Designing a nanobody against an acyl carrier protein

Our target is an acyl carrier protein from an unclassified member of the Sorangiineae, and the sequence may be just one domain of it. The site spans helices and loops, mixing hydrophobic side chains with acidic ones.

Here is the target: METSLSRASLSAQSVRSWLIGKFAAALEVEPDRIQADEPIVSYGLDSMVTVEIAGELEQVLEMRLPPTLVWDYPTIEAIAEHLATMRR

And here is our starting binder, a nanobody: EVQLVESGGGVVQPGGSLRLSCAASGSISSAEFLAWYRQAPGKQRELVALILRSGRITSADSVKGRFTISRVNAKDTVYLQMNSLRPEDTALYYCYMFIKRGGRYLFYWGQGTLVTVSS

Structure prediction before any mutation:
């Protein structure tokens, strides 16, 4: 089971762990195959899958996220660190 | 702050070739990666090709064998050689640079150069 993520638990670590789990599931690999500092697009996922995961992130955090998020911040680590600056 | 300026777009017939250039106002040698993205009307922005600091290259399946990304660090310039162009390659092409500087992530987008493939 993936780490639970909510607005109350928002941190760089919790976002990183949640995203690693989502991308690992989409790629059908173990989470340790996902490198947080690797460009997400290098895994070869359809861009719609990445957009869908960003949409799930919006729902889990109950907050609006920039529509450009996954293009501007193209690694899991960059997304996680950016969202941590947006908490509260 | 780095500015990226693309050039080389234009109108070309199917089967033709174009070479896009992206001139950076600062050093590209330390970028975590450099990339070309494209966006056609009504579609999501999509990766075309990227090159990592290590030199490893990834390209979209739709352009493999036809498009080649390269960089010349001494000129602070990124290129995209586009061969065997098809109408579905019609899009606005963006240069992108991603860098980690002083513990922070910075990203830069060019304004784009238009490629139109039509007879």
């Amino acid at each position: 089971m993936e780490t639970s993520l909510s607005r109350a638990s928002l941190s760089a670590q919790s976002v990183r762990s949640w995203l690693i789990g989502k991308f690992a599931a989409a790629l059908e690999v173990e989470p340790d195959r996902i490198q947080a500092d690797e460009p997400i697009v290098s895994y070869g996922l359809d861009s719609m899958v990445t957009v869908e995961i960003a949409g799930e992130l919006e729902q889990v955090l109950e907050m609006r996220l920039p529509p450009t998020l996954v293009w501007d911040y193209p690694t899991i680590e960059a997304i996680a660190e950016h969202l941590a600056t947006m908490r509260r | 702050e780095v500015q990226l300026v693309e050039s080389g777009g234009g109108v070309v017939q199917p089967g033709g070739s174009l070479r896009l250039s992206c001139a950076a106002s600062g050093s590209i040698s330390s970028a975590e990666f450099l990339a070309w993205y494209r966006q056609a009307p009504g579609k999501q922005r999509e990766l075309v090709a990227l090159i990592l600091r290590s030199g490893r290259i990834t390209s979209a399946d739709s352009v493999k064998g036809r498009f080649t990304i390269s960089r010349v660090n001494a000129k602070d310039t990124v290129y995209l050689q586009m061969n065997s162009l098809r109408p579905e390659d019609t899009a606005l092409y963006y240069c992108y640079m991603f860098i980690k500087r002083g513990g922070r992530y910075l990203f830069y987008w060019g304004q784009g150069t238009l490629v139109t493939v039509s007879s």

Residues are numbered sequentially along each chain, with no antibody numbering scheme. Every structure and change in binding here is a computational prediction, unconfirmed by measurement.

At the start, the binder's CDR1 residue F33 lies against the target's P39 and P74. CDR2 meets the target's E38 and P39, while CDR3 covers D72 to P74, along with E77 and A78. The framework takes part too, gathering mainly around the target's W71. Each variant makes one mutation in the best binder so far, which we call the parent sequence.

We begin in CDR2, where the outcome of L52Y is a predicted gain in binding. The leucine rests on the target's P39. Tyrosine keeps that contact, and also lies against E38 and hydrogen bonds to it. A ring with a polar tip plausibly suits a proline next to an acid. Although the binder's Y105 loses touch with the target's E77, this variant becomes the parent sequence.

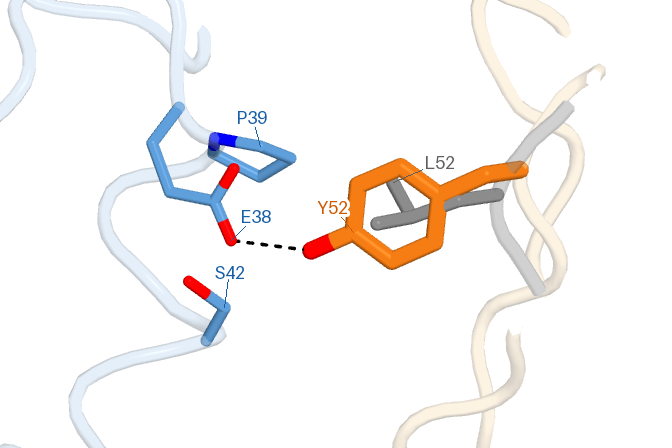
L52Y, with the old side chain in gray, the new one in orange, and the target's E38, P39 and S42 in blue. Each close-up shows one of several predicted models, with close polar atoms joined by dashes; only those that persist from model to model count as bonds in the text.

Moving to CDR3, the F107L variant seems, in the prediction, to bind far less strongly than the parent sequence. The phenylalanine sits against the target's D72 and Y73, whereas with leucine the binder cannot be placed reliably. Perhaps this surface needs the broad face of a ring.

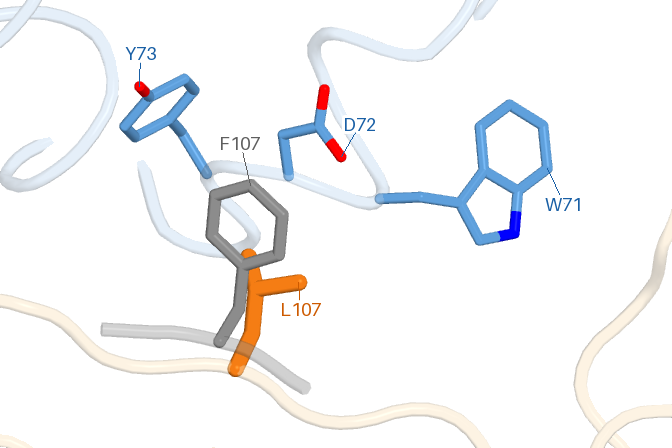
F107L beside the target's W71, D72 and Y73.

Now put F33L into CDR1, and we likely have a poorer binder, by computation. Leucine touches the same target prolines as phenylalanine, P39 and P74, so the contacts alone don't explain the loss. Aromatic rings often stack well on proline, and leucine may be an inferior substitute.

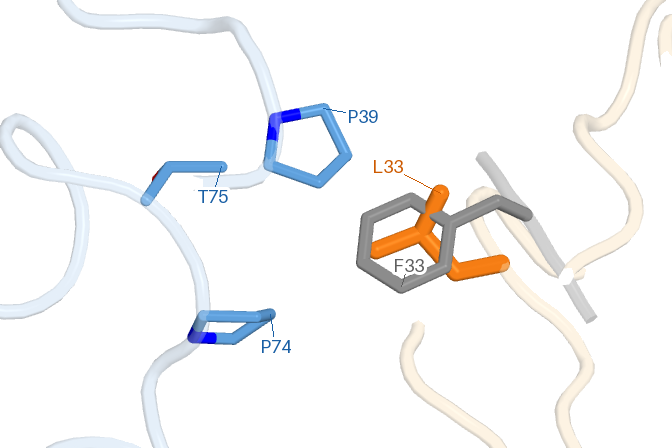
F33L with the target's P39, P74 and T75.

The sequence containing Y96R, in CDR3, is predicted to bind much more loosely. The tyrosine hydrogen bonds to the backbone of the target's D72 and leans on P74. With arginine, no dependable complex emerges. Arginine can donate hydrogen bonds, but its flexible, charged chain probably cannot reproduce that geometry.

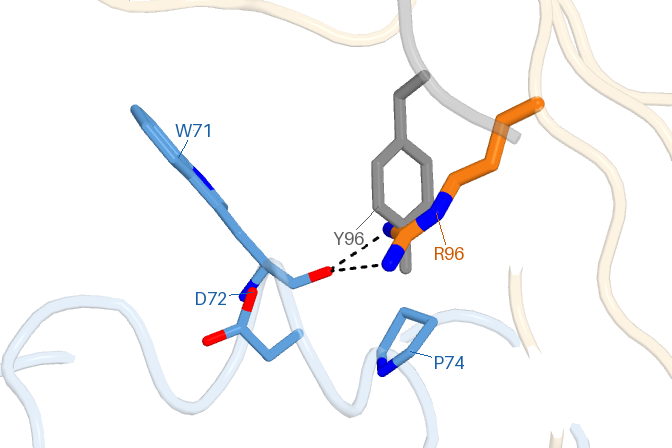
Y96R near the target's W71, D72 and P74.

Introduced into CDR3, Y105N gives an improved predicted affinity. In the parent sequence, the tyrosine touches the target's A78. Asparagine preserves this and adds a hydrogen bond to the target's E81, which also gains a salt bridge from the binder's K100. The smaller, polar side chain may let the loop settle against this acidic stretch of helix. We carry Y105N forward alongside L52Y.

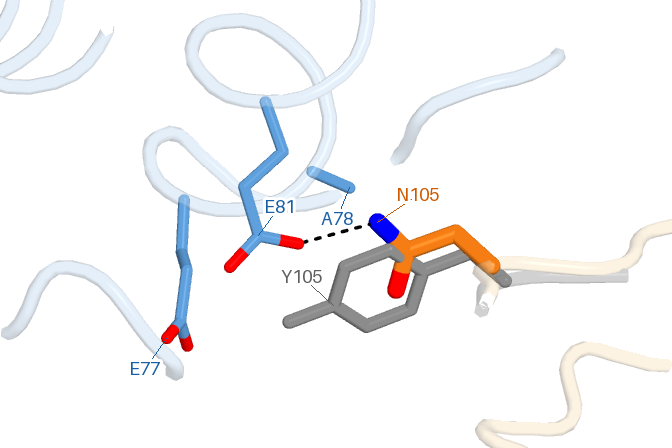
Y105N with the target's E77, A78 and E81.

In the presence of F98V, also in CDR3, modelled binding appears greatly diminished. The phenylalanine spans the target's P74 and A78, and the valine variant has no trustworthy placement. A short, branched side chain presumably cannot reach across that hydrophobic patch.

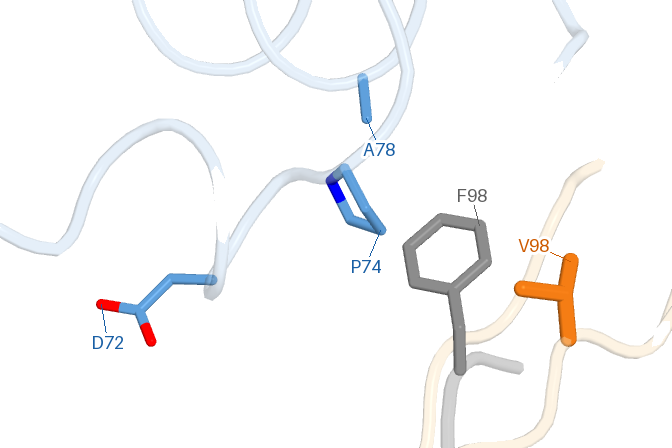
F98V beside the target's D72, P74 and A78.

Back in CDR1, the outcome of F33L, now with N105 present, is a large predicted loss of binding. The ring's contacts with the target's P39 and P74 give way to an uncertain complex. The direction matches the earlier attempt, though the contacts don't tell us why the penalty is greater.

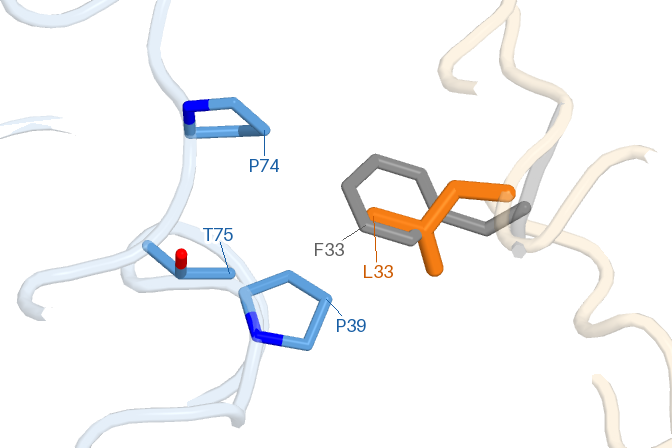
F33L laid onto the parent's pose, with the target's P39, P74 and T75.

The L50F variant, in CDR2, seems by computation to bind much less strongly than the parent sequence. Here leucine rests against the target's P39, and phenylalanine leaves the binder without a convincing position. The larger ring may not fit, so a nearby proline is not reason enough to add an aromatic.

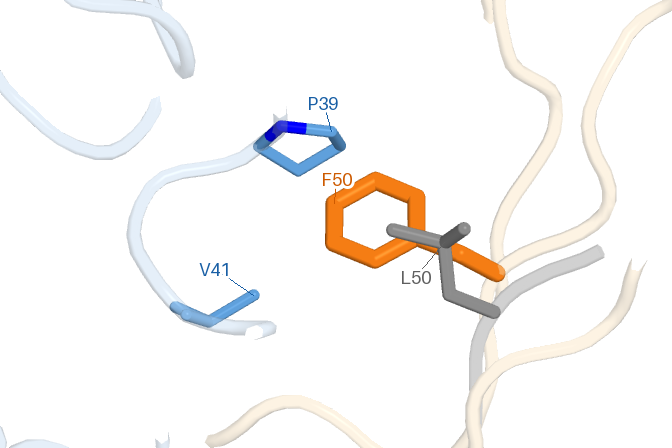
L50F next to the target's P39 and V41.

With F33V in CDR1, we likely have a far poorer binder, according to the prediction. We give up the ring lying on the target's P39 and P74, and get no reliable arrangement in return. Valine is smaller than leucine, and hydrophobicity alone apparently does not suffice here.

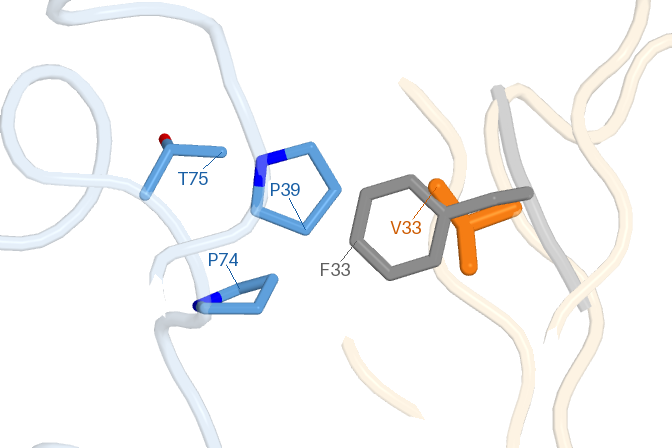
F33V overlaid on the parent's pose, beside the target's P39, P74 and T75.

The sequence containing L50V is expected to bind far more loosely. Shortening this CDR2 side chain may pull it away from the target's P39, though the complex is too uncertain to show that. With both a larger and a smaller replacement faring badly, leucine's particular size and shape seem to matter.

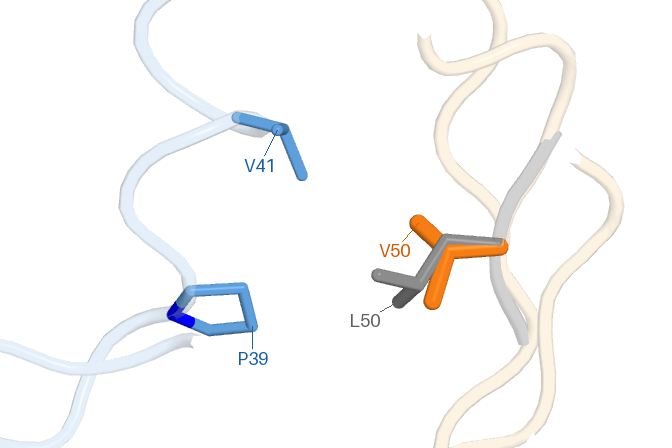
L50V laid onto the parent's pose, with the target's P39 and V41.

Introduced into the current parent sequence, Y96R gives a predicted affinity that is severely compromised. Again the binder finds no clear position once the tyrosine's hold on the target's D72 backbone and P74 is removed. Having N105 elsewhere in CDR3 evidently does not compensate.

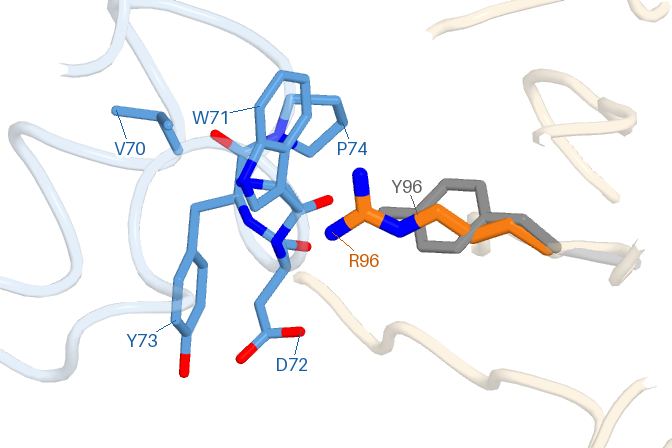
Y96R overlaid on the parent's pose, with the target's V70, W71, D72, Y73 and P74.

In the presence of F33Y, computed binding appears sharply diminished. This CDR1 mutation only adds a hydroxyl to the ring on the target's P39 and P74, yet it yields no credible complex. Burying that polar group may be costly. Together with leucine and valine, it suggests a position that wants a wholly nonpolar ring.

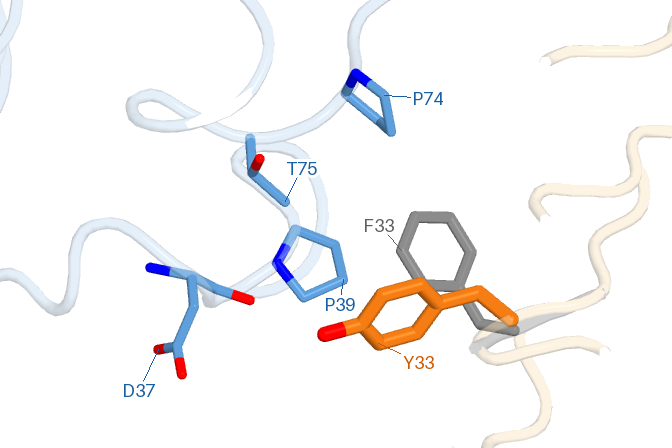
F33Y laid onto the parent's pose, near the target's D37, P39, P74 and T75.

Now consider the reverse exchange in CDR3. The outcome of Y96F is a large loss of predicted binding. Phenylalanine retains a ring that could cover the target's P74, but lacks the hydroxyl that bonds to the backbone of D72. That bond is probably important, although this variant cannot be positioned well enough to inspect its contacts.

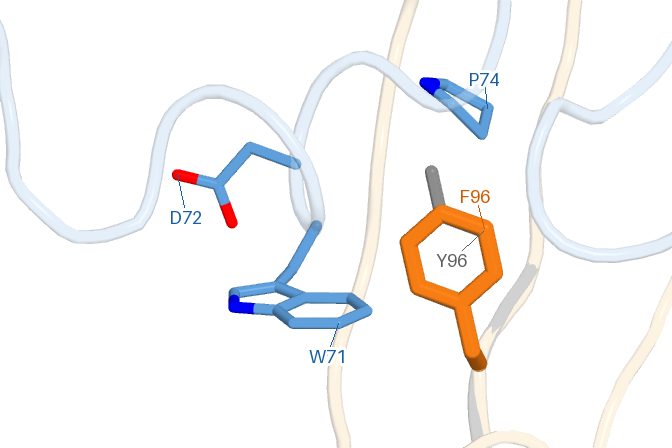
Y96F overlaid on the parent's pose, with the target's W71, D72 and P74.

The F107L variant, remade with N105 present, seems in the model to bind far less strongly than the parent sequence. As before, taking this CDR3 ring off the target's D72 and Y73 leaves the binding mode unresolved. The repeat supports the idea that leucine covers this surface poorly.

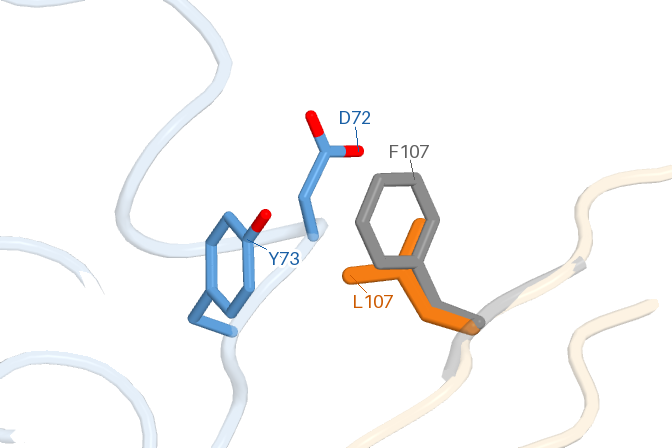
F107L laid onto the parent's pose, beside the target's D72 and Y73.

Put F107R at the same position, and the prediction is for a much poorer binder. The nanobody sits differently on the target. Where phenylalanine meets the target's D72 and Y73, arginine forms a salt bridge with E38 and a hydrogen bond to the backbone of S42. These attractive contacts belong to another arrangement, and apparently do not make up for the one given up.

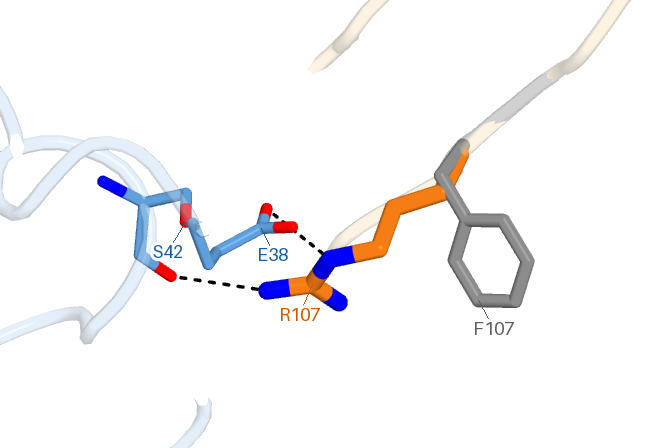
F107R with the parent laid onto the variant's pose, showing the target's E38 and S42.

The sequence containing K100G, in CDR3, is computed to bind more loosely. Lysine forms a salt bridge with the target's E81, while glycine makes no lasting contact. This suggests that the bridge gained with Y105N is useful, although glycine could also make the loop more flexible.

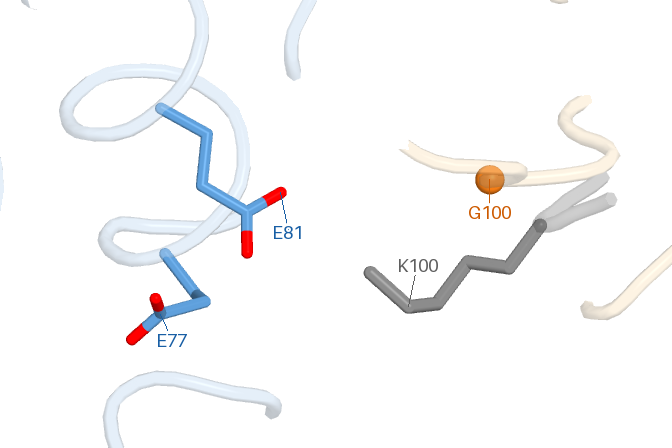
K100G with the target's E77 and E81.

Introduced into CDR2, R56H gives a modelled affinity that is badly compromised. Arginine pairs with the target's E38. Histidine, shorter and mostly uncharged, keeps no consistent contact, and the binder's Q44 also comes away from the target's M48. The missing salt bridge is the likeliest cause, with the framework change possibly adding to it.

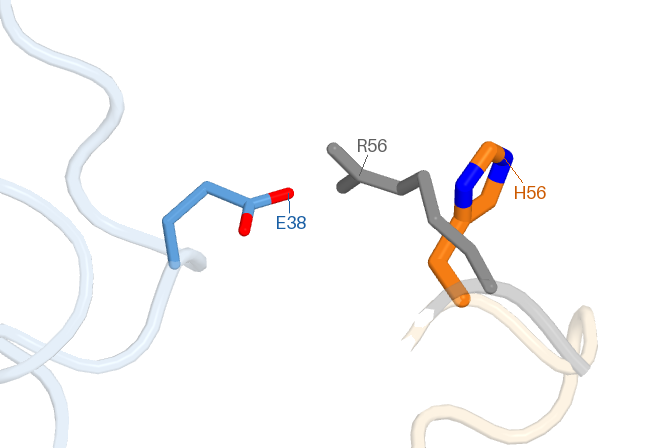
R56H beside the target's E38.

In the presence of F107Y, in CDR3, predicted binding appears greatly diminished. Tyrosine lies against the target's D72 and Y73 just as phenylalanine does, so the local contacts offer no explanation. The binder's Q44 does lose the target's M48, and perhaps accommodating the hydroxyl shifts the interface. Being aromatic is apparently not enough here.

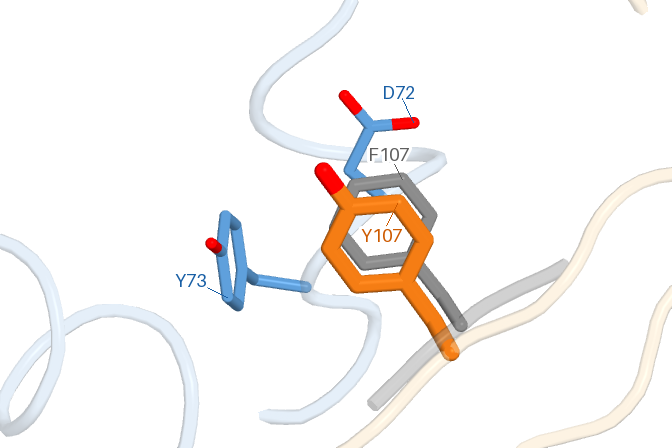
F107Y with the target's D72 and Y73.

The best design overall therefore carries L52Y and Y105N. It is predicted to bind far better than the starting nanobody, with moderate confidence in its modelled interface.

Here is its sequence: EVQLVESGGGVVQPGGSLRLSCAASGSISSAEFLAWYRQAPGKQRELVALIYRSGRITSADSVKGRFTISRVNAKDTVYLQMNSLRPEDTALYYCYMFIKRGGRNLFYWGQGTLVTVSS

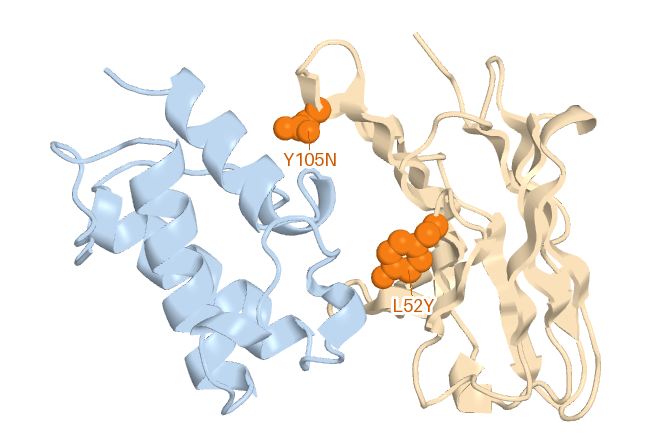
The whole final complex, with the target in pale blue, the binder in pale orange, and the side chains from L52Y and Y105N as orange spheres.

So what does this target want from a binder? At the centre, the predictions favor closely fitted, mostly aromatic side chains. That means the binder's F33 on the target's P39 and P74, its F98 on P74 and A78, its F107 on D72 and Y73, and its L50 on P39. At binder position 96 they favor tyrosine, whose hydroxyl can reach the backbone of the target's D72.

Around that centre, they favor polar and positive partners for the target's acids. The binder's Y52 and R56 give E38 a hydrogen bond and a salt bridge, and its N105 and K100 do the same for E81. The framework completes the interface, with the binder's Y37 and W109 on the target's W71, Q44 on M48 and L47 on V41, though no variant tests those positions.

As for what to avoid in the binder, the predictions argue against swapping the central rings for aliphatic or charged side chains, resizing L50, or removing the positive charges at 56 and 100. They also warn against treating phenylalanine and tyrosine as interchangeable: keep the hydroxyl at 96, and leave it off at 33 and 107.